The target is a NusG-like N-terminal domain-containing protein from Bacteroidales, possibly a single domain of it: MGVDDAVGVPKKNWYVAIVNSRHEKTVGDKLQKINLESYVATQKEMRVWSNGRRKLIDRVVITGVVFVRCTETERRNIVKLPYINRFMVNRTADSGSLNRPVAVINDLEIARLKFMLGQTEHPVEINPTAFRVKDNVRVIRGSLRGLEGEIRENSDGTHTLVVSLSLLGGATVFIEPQDVEKIG

The starting design is a 63-residue minibinder: SALEEFLFLKKEFRKEFGYSIDFENVSDDDNDDFKTLGKDVDLRELIFFRTFKRLYRRIYKGQ

A model of the two together, with the target as the first chain:
Amino acid sequence: MGVDDAVGVPKKNWYVAIVNSRHEKTVGDKLQKINLESYVATQKEMRVWSNGRRKLIDRVVITGVVFVRCTETERRNIVKLPYINRFMVNRTADSGSLNRPVAVINDLEIARLKFMLGQTEHPVEINPTAFRVKDNVRVIRGSLRGLEGEIRENSDGTHTLVVSLSLLGGATVFIEPQDVEKIG
Amino acid sequence: SALEEFLFLKKEFRKEFGYSIDFENVSDDDNDDFKTLGKDVDLRELIFFRTFKRLYRRIYKGQ
Repeated sequence: MGVDDAVGVPKKNWYVAIVNSRHEKTVGDKLQKINLESYVATQKEMRVWSNGRRKLIDRVVITGVVFVRCTETERRNIVKLPYINRFMVNRTADSGSLNRPVAVINDLEIARLKFMLGQTEHPVEINPTAFRVKDNVRVIRGSLRGLEGEIRENSDGTHTLVVSLSLLGGATVFIEPQDVEKIG
Repeated sequence: SALEEFLFLKKEFRKEFGYSIDFENVSDDDNDDFKTLGKDVDLRELIFFRTFKRLYRRIYKGQ
């Protein structure tokens, strides 16, 4: 018993499916109907139209992308579906490689993204690079209470909380400095 | 400033990916991003490109 139990169980990973823009939610639903866990990164946002109408919408934060949690065998099968264009690769690991590995996002990073996007108080942006940051902090107030990240003071005096997400770069929100405490 | 951020990201993009992007004729349609970047685009490259596109429009197109 012991060591070979882990070898006998197919590993599930979060893969990054490329789909047509504006079809992310539909593809997510189709994948769930075939019993595959999927995640479309959306954040609820109040929109006010020129006629004064207000509507709560689900803003797709990363257009053309659906995250899919499955085994590699399952990934190779579903890439054949007409609504999956392809899976993203991890290009930055080796610029001269004959093969580009398929991009994998770990479970913790997906959970952190879901947590950040699950609130309407702080609009979330996905950015390629964490800007120069000062301190590790924890949010002590509001809908993001408990979230840890790095705080940056912007040139205009506002503050940004930066949560590093390895292959995504970073997820950022504006934050009030009194709503965080230094950790570390 | 937005211009300082754009110039910083331009330098970082070229350093990491080895090429530069001409944003004058880049489409507003996000589906076209995958044509511009090619079939081997990774997620980080896509996020970089889209941040560039947003900043370029803010700086040079007033958006």

The target site combines hydrophobic strand residues (V16, I18, I126, L168) with loops carrying T63, M88, R91, P128 and F131. The binder meets it with three helices and a connecting loop. Every complex here is a model, so the binding outcomes are predictions, not measurements. Each mutant is built from and compared with the reference, the best design so far, initially the starting one.

Problem: What happens with S1G, at the binder's N-terminus, and R50F, in helix 3?

Solution: The pair is predicted to diminish binding. Binder S1 only grazes target S155, whereas R50 hydrogen-bonds to target T63, including its backbone. A phenyl ring cannot supply those bonds, a plausible cause, although the mutant has no reliable pose to confirm it.

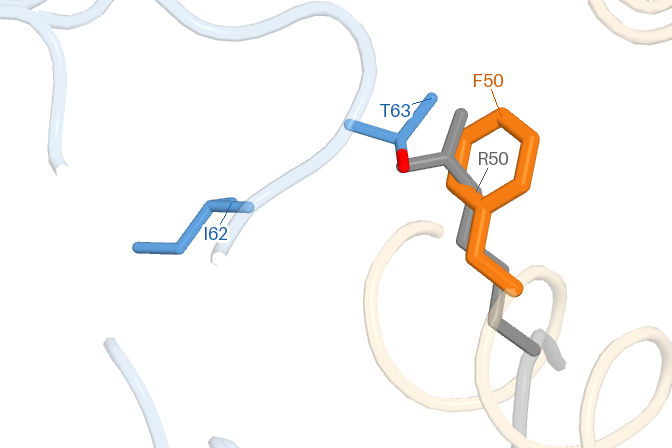
R50F near target I62 and T63, with the old side chain gray, the new one orange and target residues blue. The close-ups each come from a single predicted structure, whose polar contacts are dashed; the description keeps to bonds found in a majority of the models.

Problem: How does the binder respond to L46E and R50P, both in helix 3?

Solution: Binding is predicted to diminish sharply, and the pose becomes uncertain. Glutamate brings charge to where leucine rests on target M88. Proline gives up the hydrogen bonds to target T63 and tends to break helices. Either could be responsible.

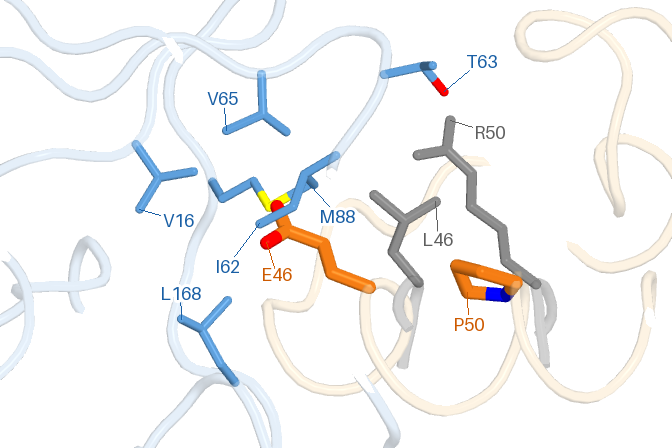
L46E and R50P, overlaid on the earlier pose, near target T63 and M88.

Problem: What follows from N31K in helix 2 and L43A in helix 3?

Solution: These mutations are predicted to diminish binding greatly, leaving no dependable pose. In the reference, N31 hydrogen-bonds to the backbone of target S21, and L43 nestles against target V16, M88 and L168. Alanine probably underfills that hydrophobic patch, while lysine may not reproduce the short amide's bond.

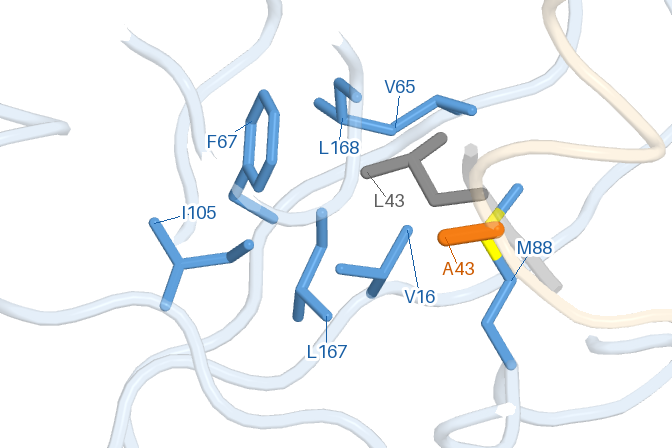
L43A near target V16, M88 and L168.

Problem: What do F34D in helix 2 and R50K in helix 3 do?

Solution: Together they are predicted to boost binding. Position 34 trades packing on target I18 for a salt bridge with target R86. K50, still a long, positive hydrogen-bond donor, keeps the bonds to target T63 and leans on target I62. Binder L43 also gains contact with target L167 and a backbone hydrogen bond with target V89. The credit cannot be divided, and this mutant becomes the reference.

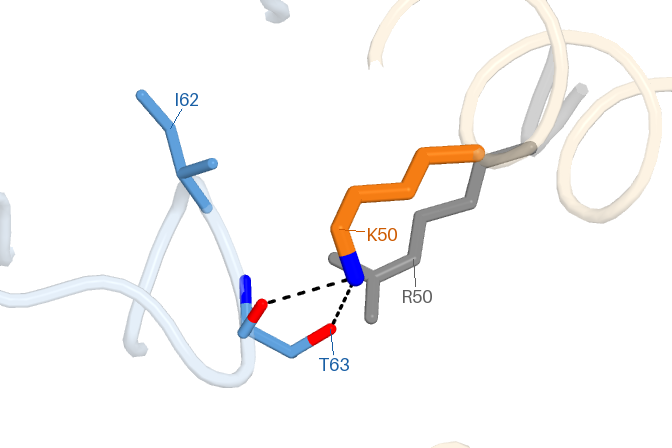
R50K near target I62 and T63.

Problem: How does the design fare with F8Y in helix 1 and D34S in helix 2?

Solution: A large drop in binding is predicted, with no trustworthy pose. F8 lies against target A130 and F131, where an added hydroxyl may fit poorly. Serine, being neutral, cannot keep D34's salt bridge with target R86.

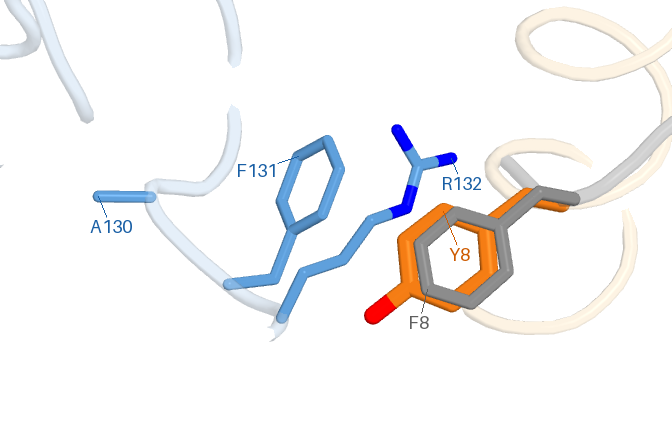
F8Y near target A130 and F131.

Problem: And what of F8N in helix 1 with L43K in helix 3?

Solution: This combination is predicted to diminish binding severely, and the model cannot place it with confidence. Asparagine removes the ring that meets target F131. Lysine brings charge to the patch around target V16, M88, L167 and L168, where shedding its water would likely be costly.

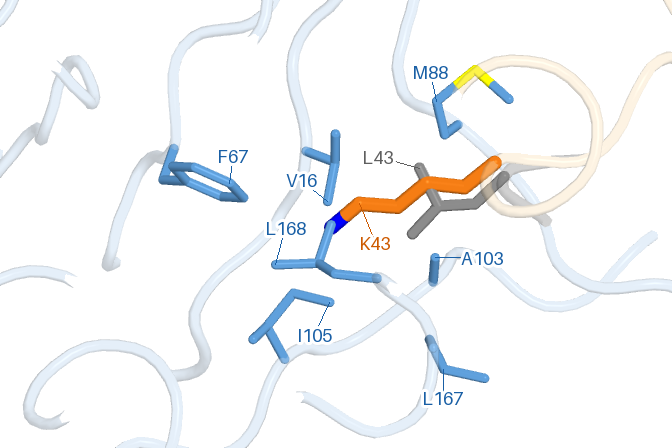
L43K, overlaid on the earlier pose, near target V16, M88, L167 and L168.

Problem: Suppose helix 3 takes R44S and R54K. What changes?

Solution: Predicted binding falls steeply, and the pose is unresolved. R44 only brushes target T129 and L167, but R54 forms a salt bridge with target E125 and hydrogen-bonds to target N127 and the I126 backbone. Lysine keeps the charge yet may lack the branched tip needed to serve these partners together. R44S could also contribute.

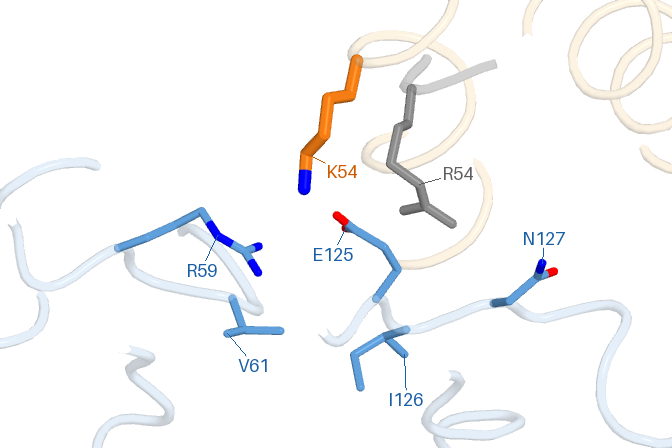
R54K near target E125, I126 and N127.

Problem: What is the effect of L43N and I47L, a turn apart in helix 3?

Solution: They are predicted to diminish binding heavily, with no firm pose. Asparagine puts a polar amide where leucine meets target V16 and M88. I47 fits against target I126, N127, P128 and L168, and leucine's different branching may disturb that fit.

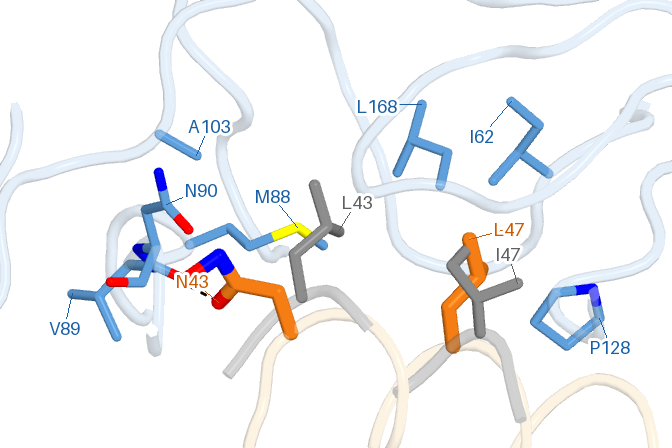
L43N and I47L near target M88, P128 and L168.

Problem: Where do F8T in helix 1 and R44E in helix 3 lead?

Solution: Much weaker binding is predicted, without a credible pose. Threonine is probably too small to replace the ring against target A130 and F131. Glutamate reverses the charge at a position with only glancing target contact, and its share is unknown.

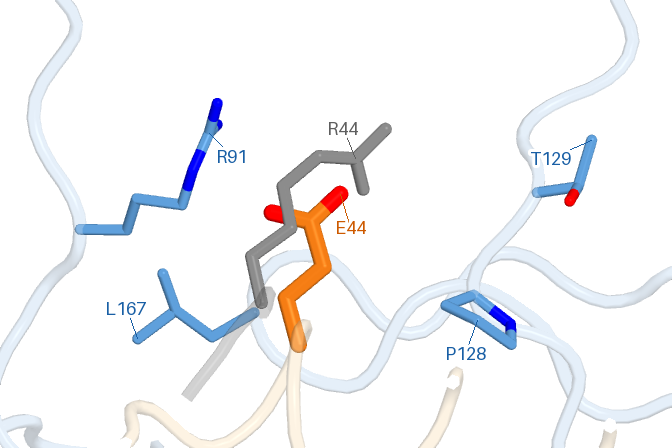
R44E near target R91, T129 and L167.

Problem: What comes of K11S in helix 1 and F52M in helix 3?

Solution: This mutant is predicted to boost binding. Neither position steadily touches the target, before or after, so direct contacts do not explain it. Elsewhere, binder E4 gains a hydrogen bond to target S155, and binder E16 takes over from E45 in pairing with target R91, perhaps through subtle repacking. Both mutations join the reference.

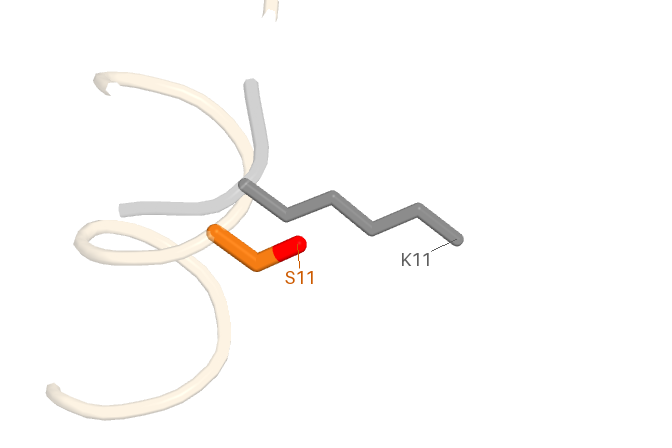
K11S, with no target residue close enough to draw.

Problem: What happens with E5Y in helix 1 and K39Y in the loop before helix 3?

Solution: The tyrosines are predicted to diminish binding markedly. Y5 still rests on target F131 but lacks glutamate's salt bridge with target R152. Position 39 only skims target R86 either way, and binder I47 loses its packing on target N127. The missing charge pair may contribute, though neither mutation is isolated.

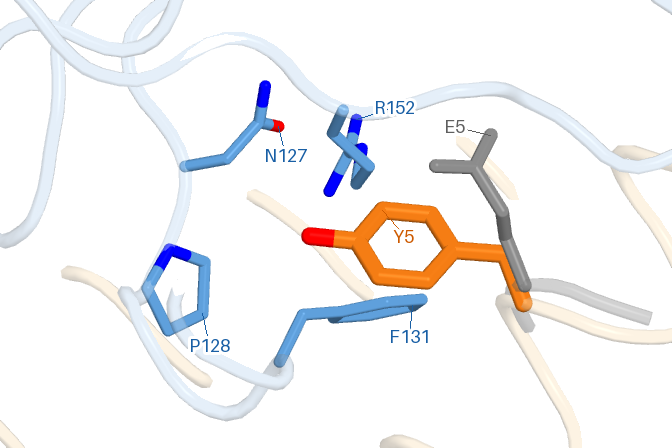
E5Y near target F131 and R152.

Problem: How do L9V and E16G, both in helix 1, affect the design?

Solution: Predicted binding is essentially unchanged, and the reference stays. The shorter valine leaves target F131 and just reaches target P128. Glycine abandons the salt bridge with target R91, but binder E45 resumes that role, which may compensate. The bridge from binder E5 to target R152 also disappears, so it does not look indispensable.

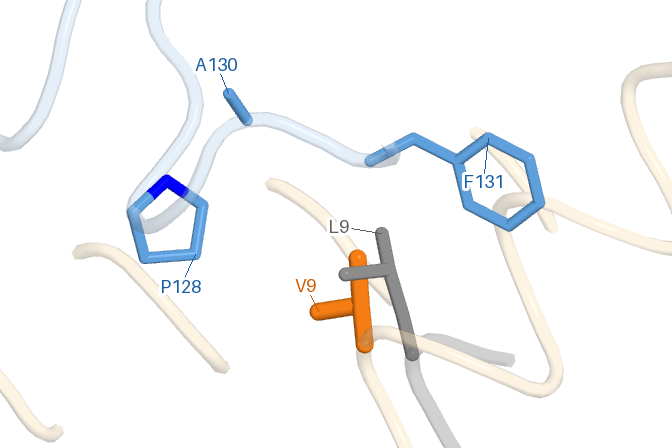
L9V near target P128, A130 and F131.

Problem: What if E16K in helix 1 accompanies D34F in helix 2?

Solution: Binding is predicted to stay about level, so neither mutation is kept. K16 loses the pairing with target R91 and barely reaches target F131. F34 replaces the salt bridge with packing on target I18 and R86. The pose shifts, bringing binder F8 and E12 onto target T129, and the added packing may offset the lost polar contacts.

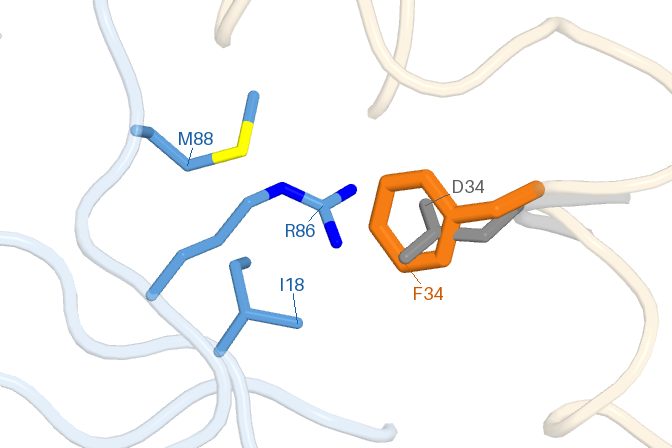
D34F near target I18, R86 and M88.

Problem: What results from S1M at the N-terminus and F48Y in helix 3?

Solution: These are predicted to diminish binding. M1 keeps the backbone hydrogen bond to target S155, while Y48 stays on target P128 and adds A130. Those contacts do not explain the decline. Losses elsewhere might, including the bonds from binder E4 to target S155 and from binder R54 to the target I126 backbone.

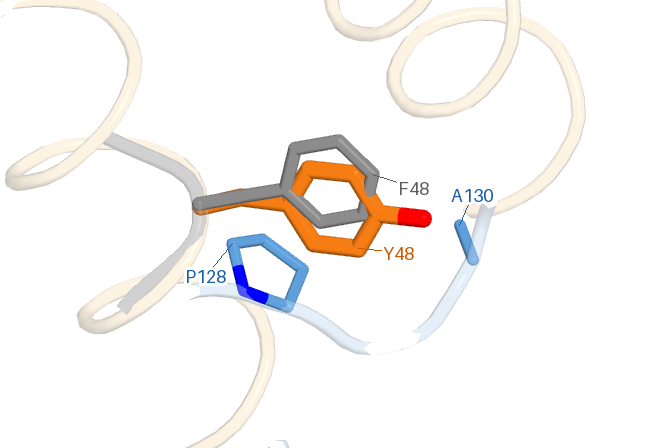
F48Y near target P128 and A130.

Problem: How does D34Y in helix 2 fare with V41I in the following loop?

Solution: The pair is predicted to diminish binding substantially. Y34 packs against target I18 without the salt bridge to target R86, and I41 presses on target M88. Binder contacts with target S155 and R152 fade too. Since F34 was tolerated in another pairing, lost charge alone is an unlikely explanation; the hydroxyl or the larger I41 may strain the fit.

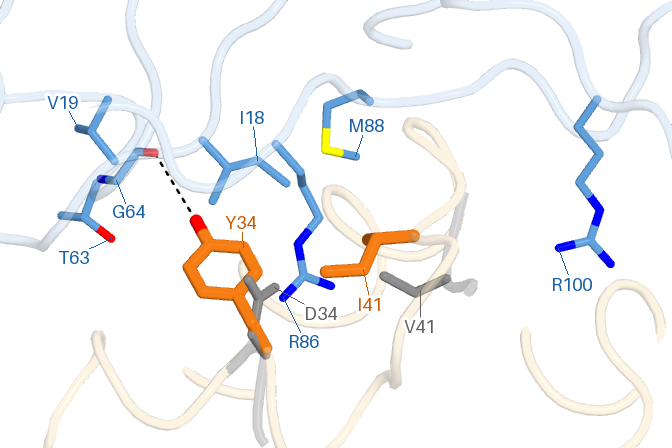
D34Y and V41I near target I18, R86 and M88.

Problem: What do N25K, in the loop before helix 2, and T36I, within that helix, bring?

Solution: They are predicted to boost binding, and both are kept. Neither position makes steady target contact in either form, so any effect is presumably indirect. Binder K39 now packs on target R86 and binder R44 hydrogen-bonds to target T129, while binder R54 loses its bond to the target I126 backbone.

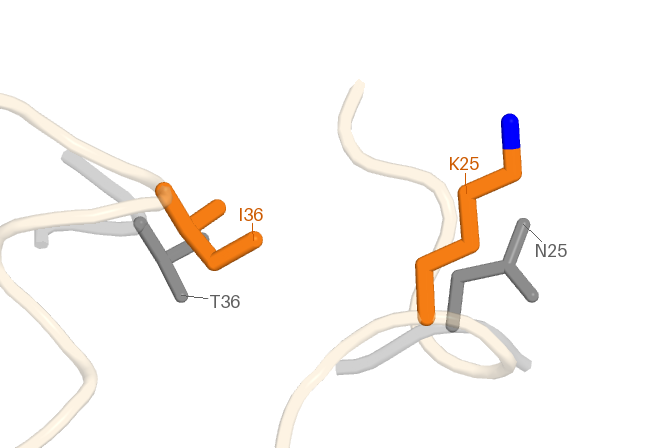
N25K and T36I, with no target residue close enough to draw.

That mutant is the best overall. It carries K11S, N25K, F34D, T36I, R50K and F52M, has a confidently modelled interface, and is predicted to bind far better than the start: SALEEFLFLKSEFRKEFGYSIDFEKVSDDDNDDDKILGKDVDLRELIFFKTMKRLYRRIYKGQ

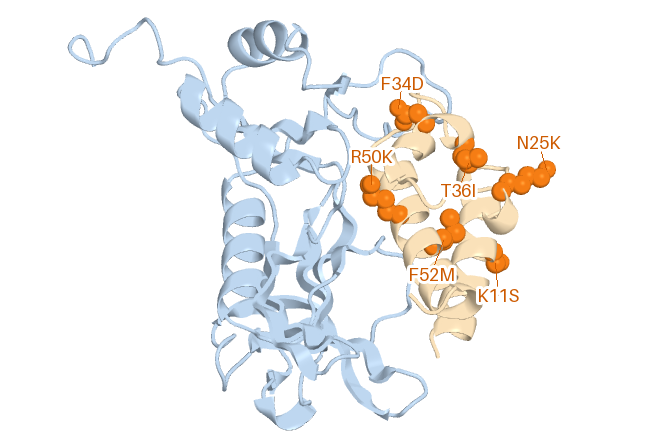
The final complex, with the target pale blue, the binder pale orange and side chains that differ from the start as orange spheres.

What does this target want? With the caution that mutations always came in pairs, the predictions favor a hydrophobic center on binder helix 3: L43 against target V16, M88, L167 and L168, L46 on target M88, and I47 and F48 around target P128. In helix 1, they favor phenylalanine at position 8, facing target A130 and F131.

Around that center, they favor long, positive donors: lysine at binder position 50 for target T63, and arginine at 54 for target E125 and N127. Binder acids suit the target's arginines, with E5 at R152, D34 at R86, and E16 or E45 at R91, although phenylalanine also serves at 34. Positions outside the interface are worth varying too.

The predictions argue against small, polar or charged residues at binder position 43, replacing F8, and proline or phenylalanine at 50. Tyrosine also calls for care, since every mutant that introduces one is predicted to bind less well.